Designing a minibinder against an exposed strand of ribonuclease H

An exposed beta strand offers a binder backbone hydrogen bonds, but almost any sequence can supply those, so recognition also depends on the side chains around them. On the target, ribonuclease H, such a strand carries closely spaced acidic, basic and hydrophobic residues, and a partner must accommodate them all. The structures and binding effects described here were model predictions, and experiments might show something different.

Target sequence: MSKKEVIIYTDGACSGNPGAGGWAAIILFQDYRKDIYGREENTTNNKMELTAVINGLKALKFSCNINLYTDSLYIKHGITEWINKWKVNGWKTSNKKSVKNMELWKELDNVASQHEIDWKWVKAHSGNKYNEEADSLARKAIIDA

Starting binder, 65 residues: MSEEERKLPKIDASWKNEDGSITRILVSSKIPKPLKETDEMFKNFKDEIKERYKKDDATIEIIEE

Predicted complex (target, then binder):
């Protein structure tokens, strides 16, 4: 039985660094759409971008084939450059300090490992409808929550 | 009679987590559905909130369109 095909768009936003933050994931499957989003106090943009991806992936009931879209350079660099080195070196920087947001990165790695993910790095303001909607949801969560 | 009505269903829930953060979920369909089928989506969504998100002992507000 083949895996389900899912599309996910994520974004995070924060009113300061630190400040009130919002995160959003838009999940598309067949003719259904699930928007999951939330608000956190005293957080950062990078934490919200991580939280959006984590919560988008955790919303899936089964292992899926996923096209995951984000315009986050932080997520891009972590996934493509940093995380495999961190897993080998015990999650330390070159100065032997714990990497920033280590617990969120560990959680992302854990939930991502349950799926087949094709990461789609999009350019901010590229006109993609769902990327713009995810941004809007993340910003709205800061205000309405 | 009203079961012939076709709408784009929207079903949501929100709750406050133990750490003070807030989560909201909105489920919808791209294809208009009869009201009867929307009721089934609502029932399945309530089961998901209870079983996956373990919100048995927290207040959950579900806002229907």
């Amino acid at each position: 039985m083949s895996k389900k095909e899912v599309i996910i768009y994520t974004d995070g936003a924060c009113s300061g660094n630190p400040g009130a933050g919002g995160w959003a994931a838009i999940i598309l499957f067949q003719d259904y759409r699930k928007d999951i989003y939330g608000r956190e106090e005293n957080t950062t943009n990078n934490k919200m971008e991580l939280t959006a991806v984590i919560n988008g992936l955790k919303a899936l009931k089964f292992s899926c084939n996923i096209n995951l879209y984000t315009d986050s350079l932080y997520i891009k660099h972590g996934i493509t450059e940093w995380i495999n080195k961190w897993k080998v070196n015990g999650w330390k920087t070159s100065n032997k300090k714990s990497v920033k947001n280590m617990e969120l990165w560990k959680e992302l790695d854990n939930v991502a490992s349950q799926h087949e993910i094709d990461w789609k790095w999009v350019k901010a303001h590229s006109g993609n409808k769902y990327n713009e909607e995810a941004d809007s949801l993340a910003r709205k969560a800061i205000i309405d929550a | 009679m009203s079961e012939e009505e076709r709408k784009l269903p929207k079903i949501d829930a929100s709750w406050k987590n133990e750490d003070g953060s807030i989560t909201r979920i909105l489920v919808s369909s791209k294809i208009p559905k009869p009201l009867k089928e929307t009721d089934e989506m609502f029932k399945n969504f309530k089961d998901e909130i209870k079983e996956r998100y373990k919100k048995d002992d927290a207040t959950i507000e579900i806002i229907e369109e």

In the starting model, the binder's second strand ran antiparallel to the target's. Binder residues Ile22, Arg24, Leu26, Ser28 and Lys30 made backbone hydrogen bonds with target residues Arg39, Tyr37, Asp35, Arg33 and Asp31, respectively. The following loop and second helix added side-chain contacts. Each mutant was made from, and compared with, the best design up to that point, called the parent sequence.

The binder was first changed by alanine in place of Ser29 and lysine in place of Ile31. What followed was a large predicted enhancement of binding. Ala29, at the end of the strand, still rested against target Tyr32 but lacked serine's hydrogen bond to the backbone of target Asp31. In the loop, isoleucine had merely lain against that aspartate, whereas lysine formed a salt bridge with it. Giving the acid a positive partner may have helped, although neither swap was tested alone. This mutant became the parent sequence.

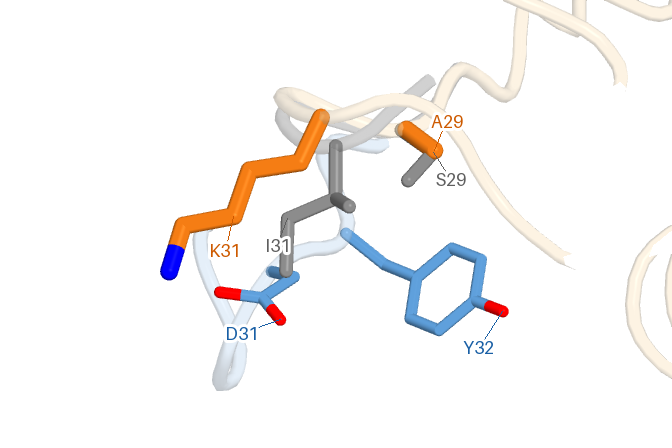
Alanine in place of Ser29 and lysine in place of Ile31 near target Asp31 and Tyr32, with old side chains gray, new ones orange and target residues blue. Dashes in these pictures mark polar contacts in a single prediction; only those that persist from model to model count as bonds in the text.

For this binder, isoleucine in place of Leu26 with asparagine in place of Lys30 hindered predicted binding. Both positions kept their backbone hydrogen bonds, and Ile26 even gained a contact with target Tyr37, so the contacts did not explain the decline. One possibility was that neutral asparagine suited the loop beside target Asp31 less well than lysine. The parent sequence was kept.

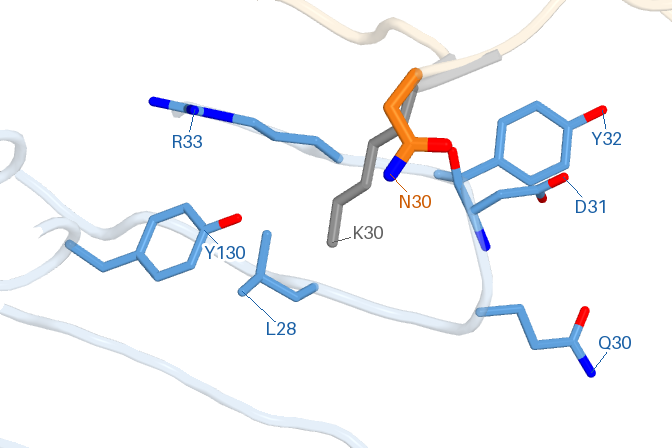
Asparagine in place of Lys30, with target residues including Asp31, Arg33 and Tyr130.

The effect of serine in place of Ala29, asparagine in place of Lys30 and valine in place of Ile62 on modelled binding was strongly detrimental. Ser29 hydrogen-bonded to target Asp31, but binder Lys31 lost its salt bridge to that residue and binder Lys33 no longer nestled against it. Position 62, in the third strand, had no lasting target contact either way. Asn30 had now appeared in two poorer mutants, which again cast suspicion on removing positive charge from the loop. None of the swaps was retained.

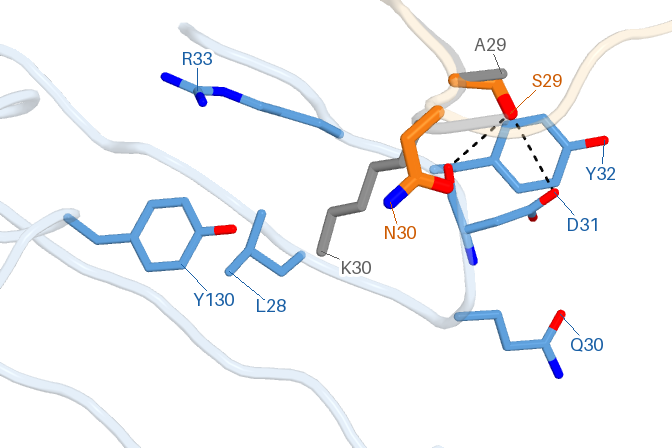
Asparagine in place of Lys30 and serine in place of Ala29, with target residues including Asp31, Tyr32 and Arg33.

One would expect the mutant with arginine in place of Ser21 and alanine in place of Leu26 to bind much more weakly than the parent sequence. Arg21, at the start of the strand, added a salt bridge to target Glu40, and Ala26 kept the backbone bond to target Asp35. Nevertheless, the binder shifted and its Lys31 salt bridge disappeared. Alanine favors strands less than larger hydrophobic residues do, so it may have loosened this segment. The mutant was discarded.

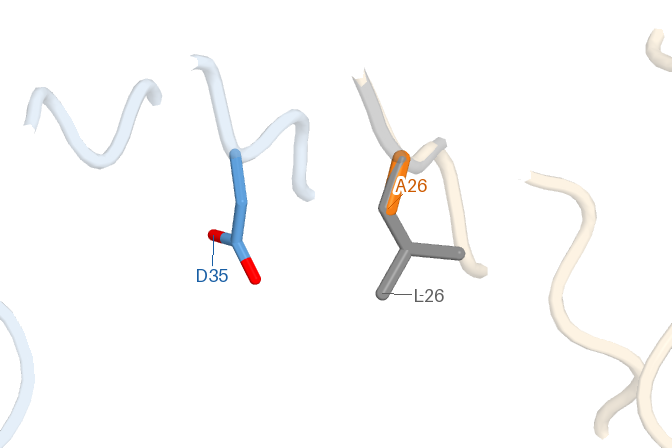
Alanine in place of Leu26, with target Asp35.

Lysine in place of Arg24 with arginine in place of Glu48 was worth a look, because it sharply impaired predicted binding. Glu48, on the second helix, had formed a salt bridge with target Lys34. Arginine reversed that charge and instead reached the backbone of target Lys58 and Ala59. The binder sat differently, with Lys24 separated from target Tyr37 and only grazing target Gly38 and Arg39. Placing a positive charge in this lysine-rich region may have displaced the binder. The parent sequence stood.

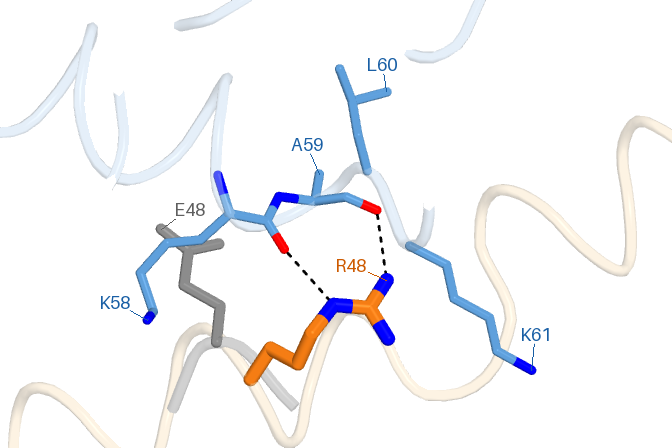
Arginine in place of Glu48, with target Lys58, Ala59, Leu60 and Lys61, and the old binder laid onto the new pose.

The binder was next changed by serine in place of Ala29, leucine in place of Phe45 and glycine in place of Lys54. The predicted result was enhanced binding. Ser29 regained its hydrogen bond to the backbone of target Asp31, and binder Thr23 recovered a contact with target Ile36, although the Lys31 salt bridge was lost. Neither position 45 in the helix nor position 54 in the next loop touched the target steadily, so any contribution from them was probably indirect. Evidently neither Ala29 nor that salt bridge was indispensable. All three swaps entered the parent sequence.

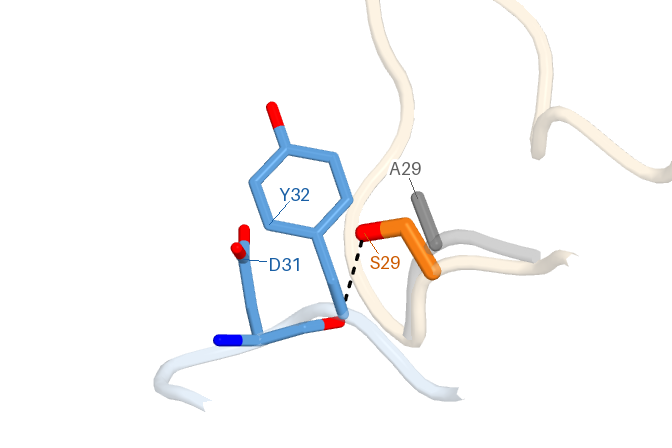
Serine in place of Ala29, with target Asp31 and Tyr32.

Glutamine in place of Thr23 with glutamate in place of Arg24 greatly hindered computed binding. Threonine had fitted against target Trp23 and Ile36, while the longer, unbranched glutamine kept only the tryptophan contact. Glu24 stayed paired with target Tyr37 and added a hydrogen bond to it, but lost arginine's bond to the backbone of target Asp144. A poorer hydrophobic fit or an acid near that aspartate could have been responsible. Both swaps were dropped.

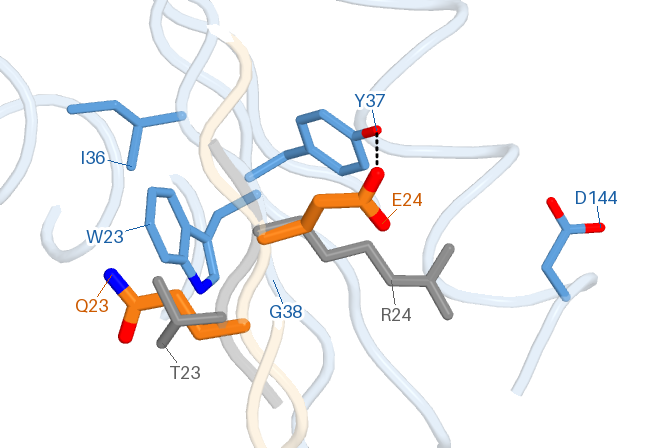
Glutamate in place of Arg24 and glutamine in place of Thr23, with target residues including Trp23, Ile36, Tyr37 and Asp144.

The predicted effect of tryptophan in place of Ser21 and glutamate in place of Arg52 was highly detrimental. Trp21 lay against target Glu40 much as serine had. Arg52, on the second helix, had donated hydrogen bonds to the backbone of target Lys58 and Leu60, whereas glutamate only brushed target Lys61. Carbonyls at the end of a helix need donors, which a carboxylate cannot supply, and this probably outweighed any attraction to the nearby lysines. The parent sequence was unchanged.

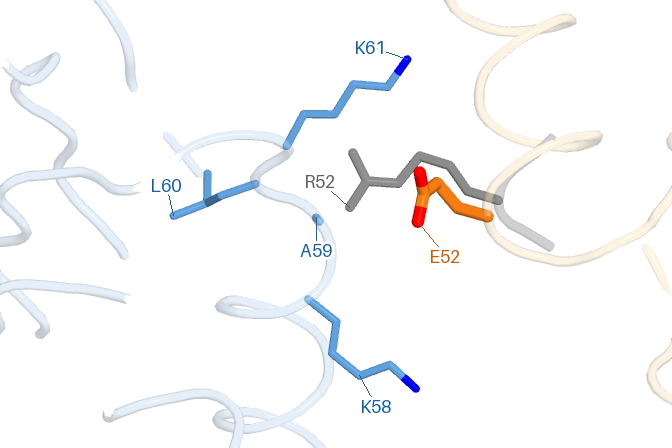
Glutamate in place of Arg52, with target Lys58, Ala59, Leu60 and Lys61.

With tryptophan in place of Ser28 and arginine in place of Lys30, one would expect tighter binding than with the parent sequence. Trp28 preserved the backbone bond to target Arg33 and laid its broad ring against that residue and target Asp35. Arg30 kept lysine's contacts while adding hydrogen bonds to the backbone of target Gln30 and Asp31 and to target Tyr130, as its branched guanidinium group is well suited to do. Binder Met1 also gained a backbone hydrogen bond to target Glu133, while binder Ser29 lost its bond to target Asp31. Either swap could have contributed, and both joined the parent sequence.

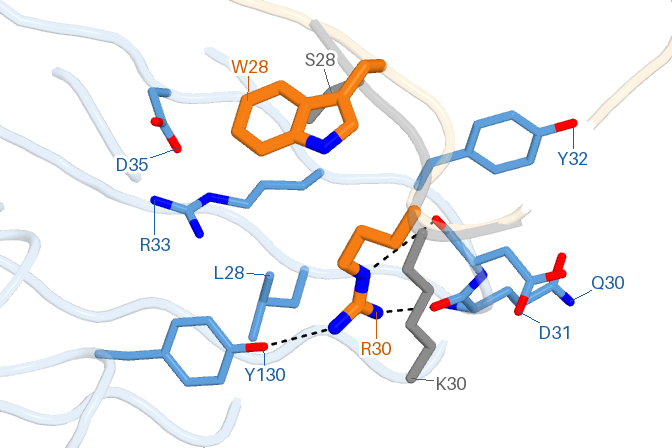
Arginine in place of Lys30 and tryptophan in place of Ser28, with target residues including Gln30, Asp31, Arg33, Asp35 and Tyr130.

Arginine in place of Ile22, glutamate in place of Lys33 and tryptophan in place of Tyr53 merited a look, because together they impaired modelled binding. Arg22 kept the backbone bond to target Arg39 but lost isoleucine's contact with target Ala145. Glu33 gave up lysine's salt bridge to target Asp31. On the helix, Trp53 settled against target Ile36, Asn55, Lys58 and Ala59, a patch that tyrosine had hardly reached. That extra contact apparently could not offset the losses, and the mutant was set aside.

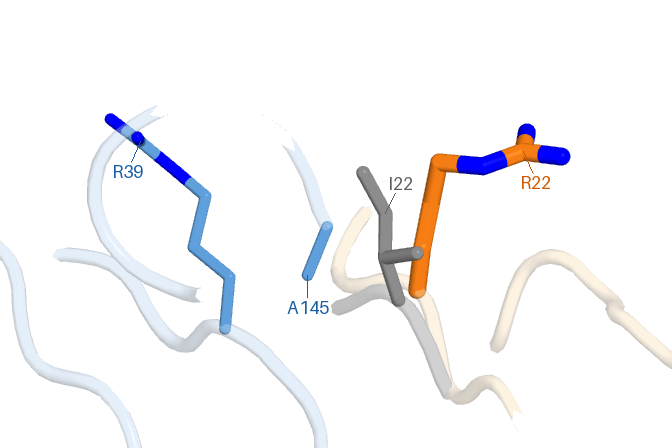
Arginine in place of Ile22, with target Arg39 and Ala145.

The binder was then changed by glutamate in place of Thr23, tyrosine in place of Ser29 and valine in place of Glu37. A severe predicted impairment followed. The binder could not be placed reliably, so only the old contacts offered clues. Glutamate put a charge where threonine had met target Trp23 and Ile36. Tyr29 may have crowded target Tyr32, and valine could not reproduce the hydrogen bond from the binder's helical Glu37 to that same tyrosine. Nothing was carried forward.

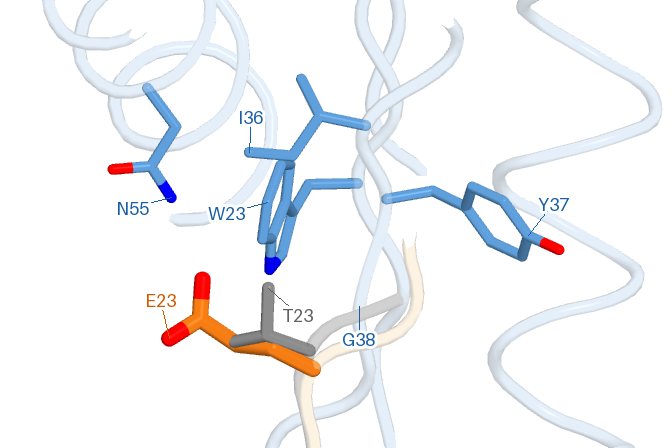
Glutamate in place of Thr23, laid onto the earlier design's pose, with target residues including Trp23, Ile36 and Asn55.

Glycine in place of Ile22 with tyrosine in place of Lys33 badly hindered predicted binding. Gly22 still paired with target Arg39 but had no side chain to offer target Ala145, and Tyr33 made no persistent target contact. Binder Arg30 also lost a hydrogen bond to the backbone of target Asp31. Both mutants altering positions 22 and 33 had thus forfeited the alanine contact and the Lys33 salt bridge, leaving their relative importance unresolved. The parent sequence remained.

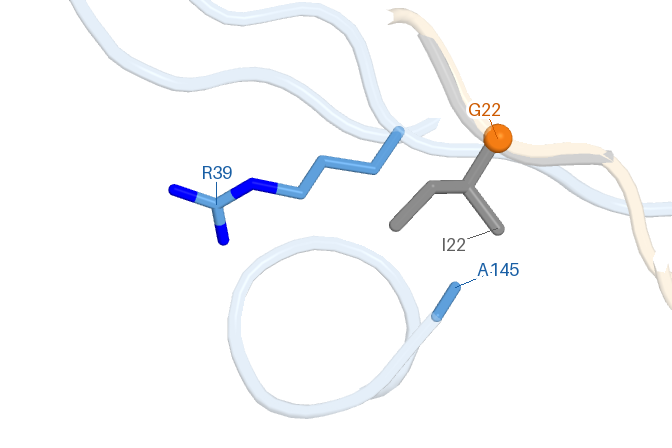
Glycine in place of Ile22, with target Arg39 and Ala145.

The computed effect of glutamate in place of Val27, glycine in place of Ser29 and leucine in place of Tyr53 was very detrimental. No dependable binding arrangement emerged. Valine had leaned on target Lys34, and although glutamate might seem a natural partner for lysine, it removed a hydrophobic, strand-favoring residue. Glycine probably made the same strand more flexible, while the helical Tyr53 had had little target contact to lose. These swaps were not kept.

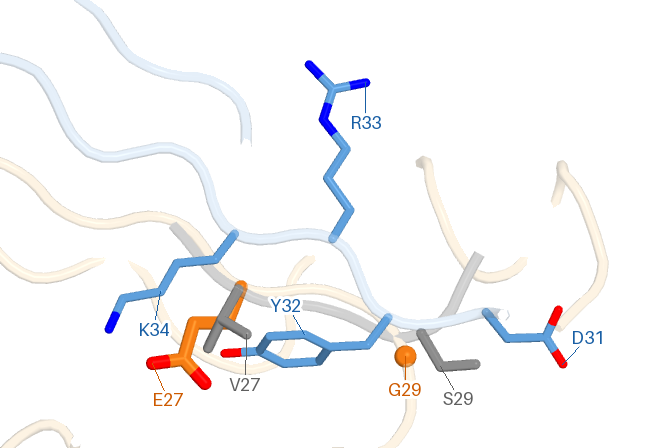
Glutamate in place of Val27 and glycine in place of Ser29, with target Asp31, Tyr32, Arg33 and Lys34.

One would expect aspartate in place of Leu26, asparagine in place of Val27 and histidine in place of Glu48 to give far weaker binding than the parent sequence. The binder's position was again uncertain. Aspartate and asparagine are poor strand formers, and Asp26 would have faced a like charge in target Asp35. His48 also removed the acid that had paired with target Lys34. Any of these could have mattered, and the mutant was dropped.

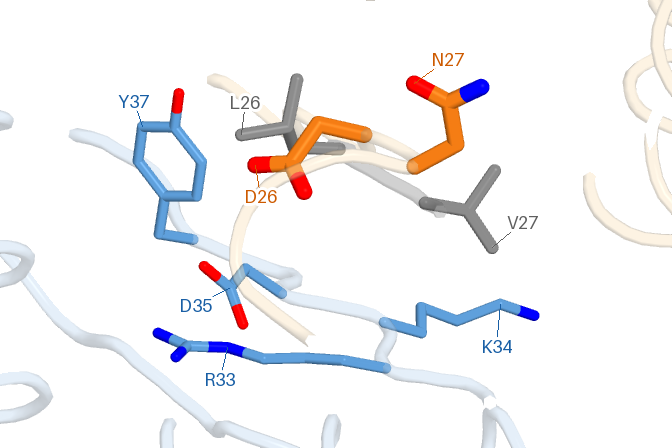
Aspartate in place of Leu26 and asparagine in place of Val27, laid onto the earlier design's pose, with target Arg33, Lys34, Asp35 and Tyr37.

Aspartate in place of Thr23 with lysine in place of Arg30 was worth examining, because it greatly impaired predicted binding. Asp23 left target Trp23 and Ile36 and only skimmed target Tyr37 and Gly38. Lys30 kept the backbone pairing but lacked arginine's additional hydrogen bonds, and the contacts of binder Met1 and Ser21 vanished. Every replacement tried for Thr23 had been more polar and had accompanied a large decline, suggesting that its compact, partly hydrophobic side chain suited the site. The parent sequence was retained.

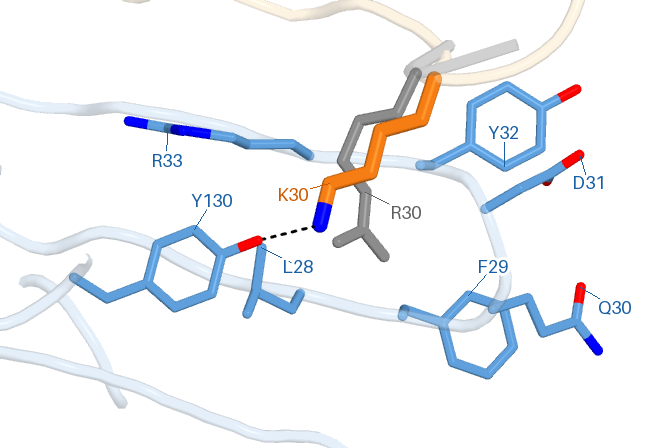
Lysine in place of Arg30, with target residues including Gln30, Asp31, Arg33 and Tyr130.

The binder was changed by lysine in place of Arg24 and alanine in place of Ile25. What followed was a predicted impairment. This time Lys24 held arginine's contacts with target Tyr37, so lysine there did not necessarily break the pairing. Ala25, however, could not match isoleucine's reach to target Lys34 and Ile36, and binder Ile22 lost its backbone bond to target Arg39, although the Lys31 salt bridge returned. Reduced hydrophobic bulk may have let the strand fray. Neither swap was kept.

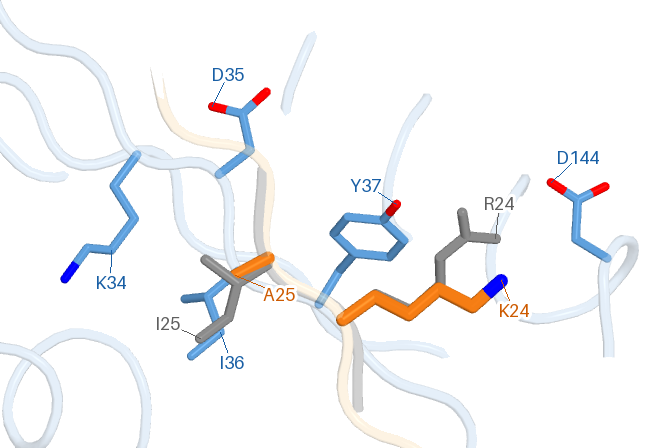
Lysine in place of Arg24 and alanine in place of Ile25, with target residues including Lys34, Ile36 and Tyr37.

For this binder, leucine in place of Arg24 with threonine in place of Trp28 severely hindered modelled binding. The model gave no trustworthy placement. Leucine removed the long, charged side chain beside target Tyr37, and threonine was too small to cover target Arg33 and Asp35 as tryptophan had. Earlier designs had docked with a small serine at position 28, so the loss of arginine was a reasonable suspect, though unproven. The parent sequence stood.

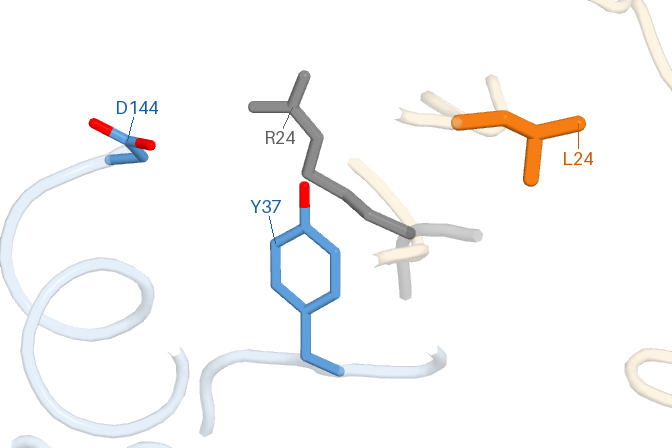
Leucine in place of Arg24, laid onto the earlier design's pose, with target Tyr37 and Asp144.

The best design overall was therefore the mutant that introduced Trp28 and Arg30. It also carried Lys31, Leu45 and Gly54, with position 29 back to serine. It was predicted to bind far better than the starting binder, through a confidently modelled interface.

Final binder: MSEEERKLPKIDASWKNEDGSITRILVWSRKPKPLKETDEMFKNLKDEIKERYGKDDATIEIIEE

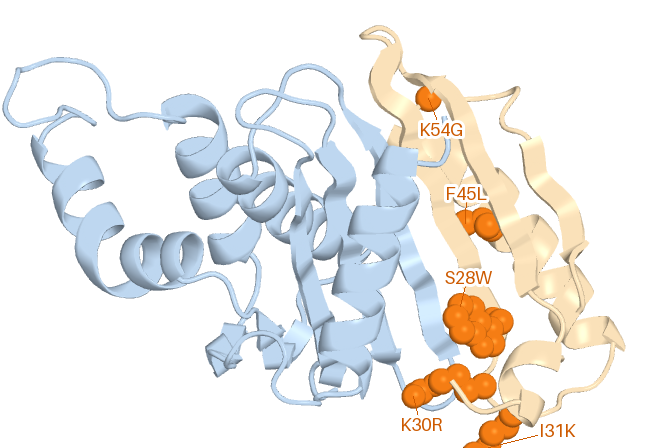
The whole final complex, with the target pale blue, the binder pale orange and side chains that differ from the start as orange spheres.

Since swaps always came in groups, the preferences at single positions remained inferences. The predictions favored an intact binder strand paired along target Asp31 to Arg39, with hydrophobic or branched side chains: Ile22 against target Ala145, Thr23 against target Trp23 and Ile36, and Ile25, Leu26 and Val27 through the middle. They favored arginine at binder position 24 beside target Tyr37, a broad aromatic at 28 over target Arg33 and Asp35, and a small residue at 29 next to target Tyr32. Around target Asp31 they favored a basic loop, particularly Arg30 and Lys33. On the binder's helix, they favored Glu37 and Met41 at target Tyr32, an acid at 48 for target Lys34, and a long hydrogen-bond donor at 52 for the backbone of target Lys58 and Leu60. They disfavored glycine or acids in the paired strand, trimming its hydrophobic residues to alanine, and reversing the charges at 33, 48 or 52, even when the mutant gained contacts elsewhere.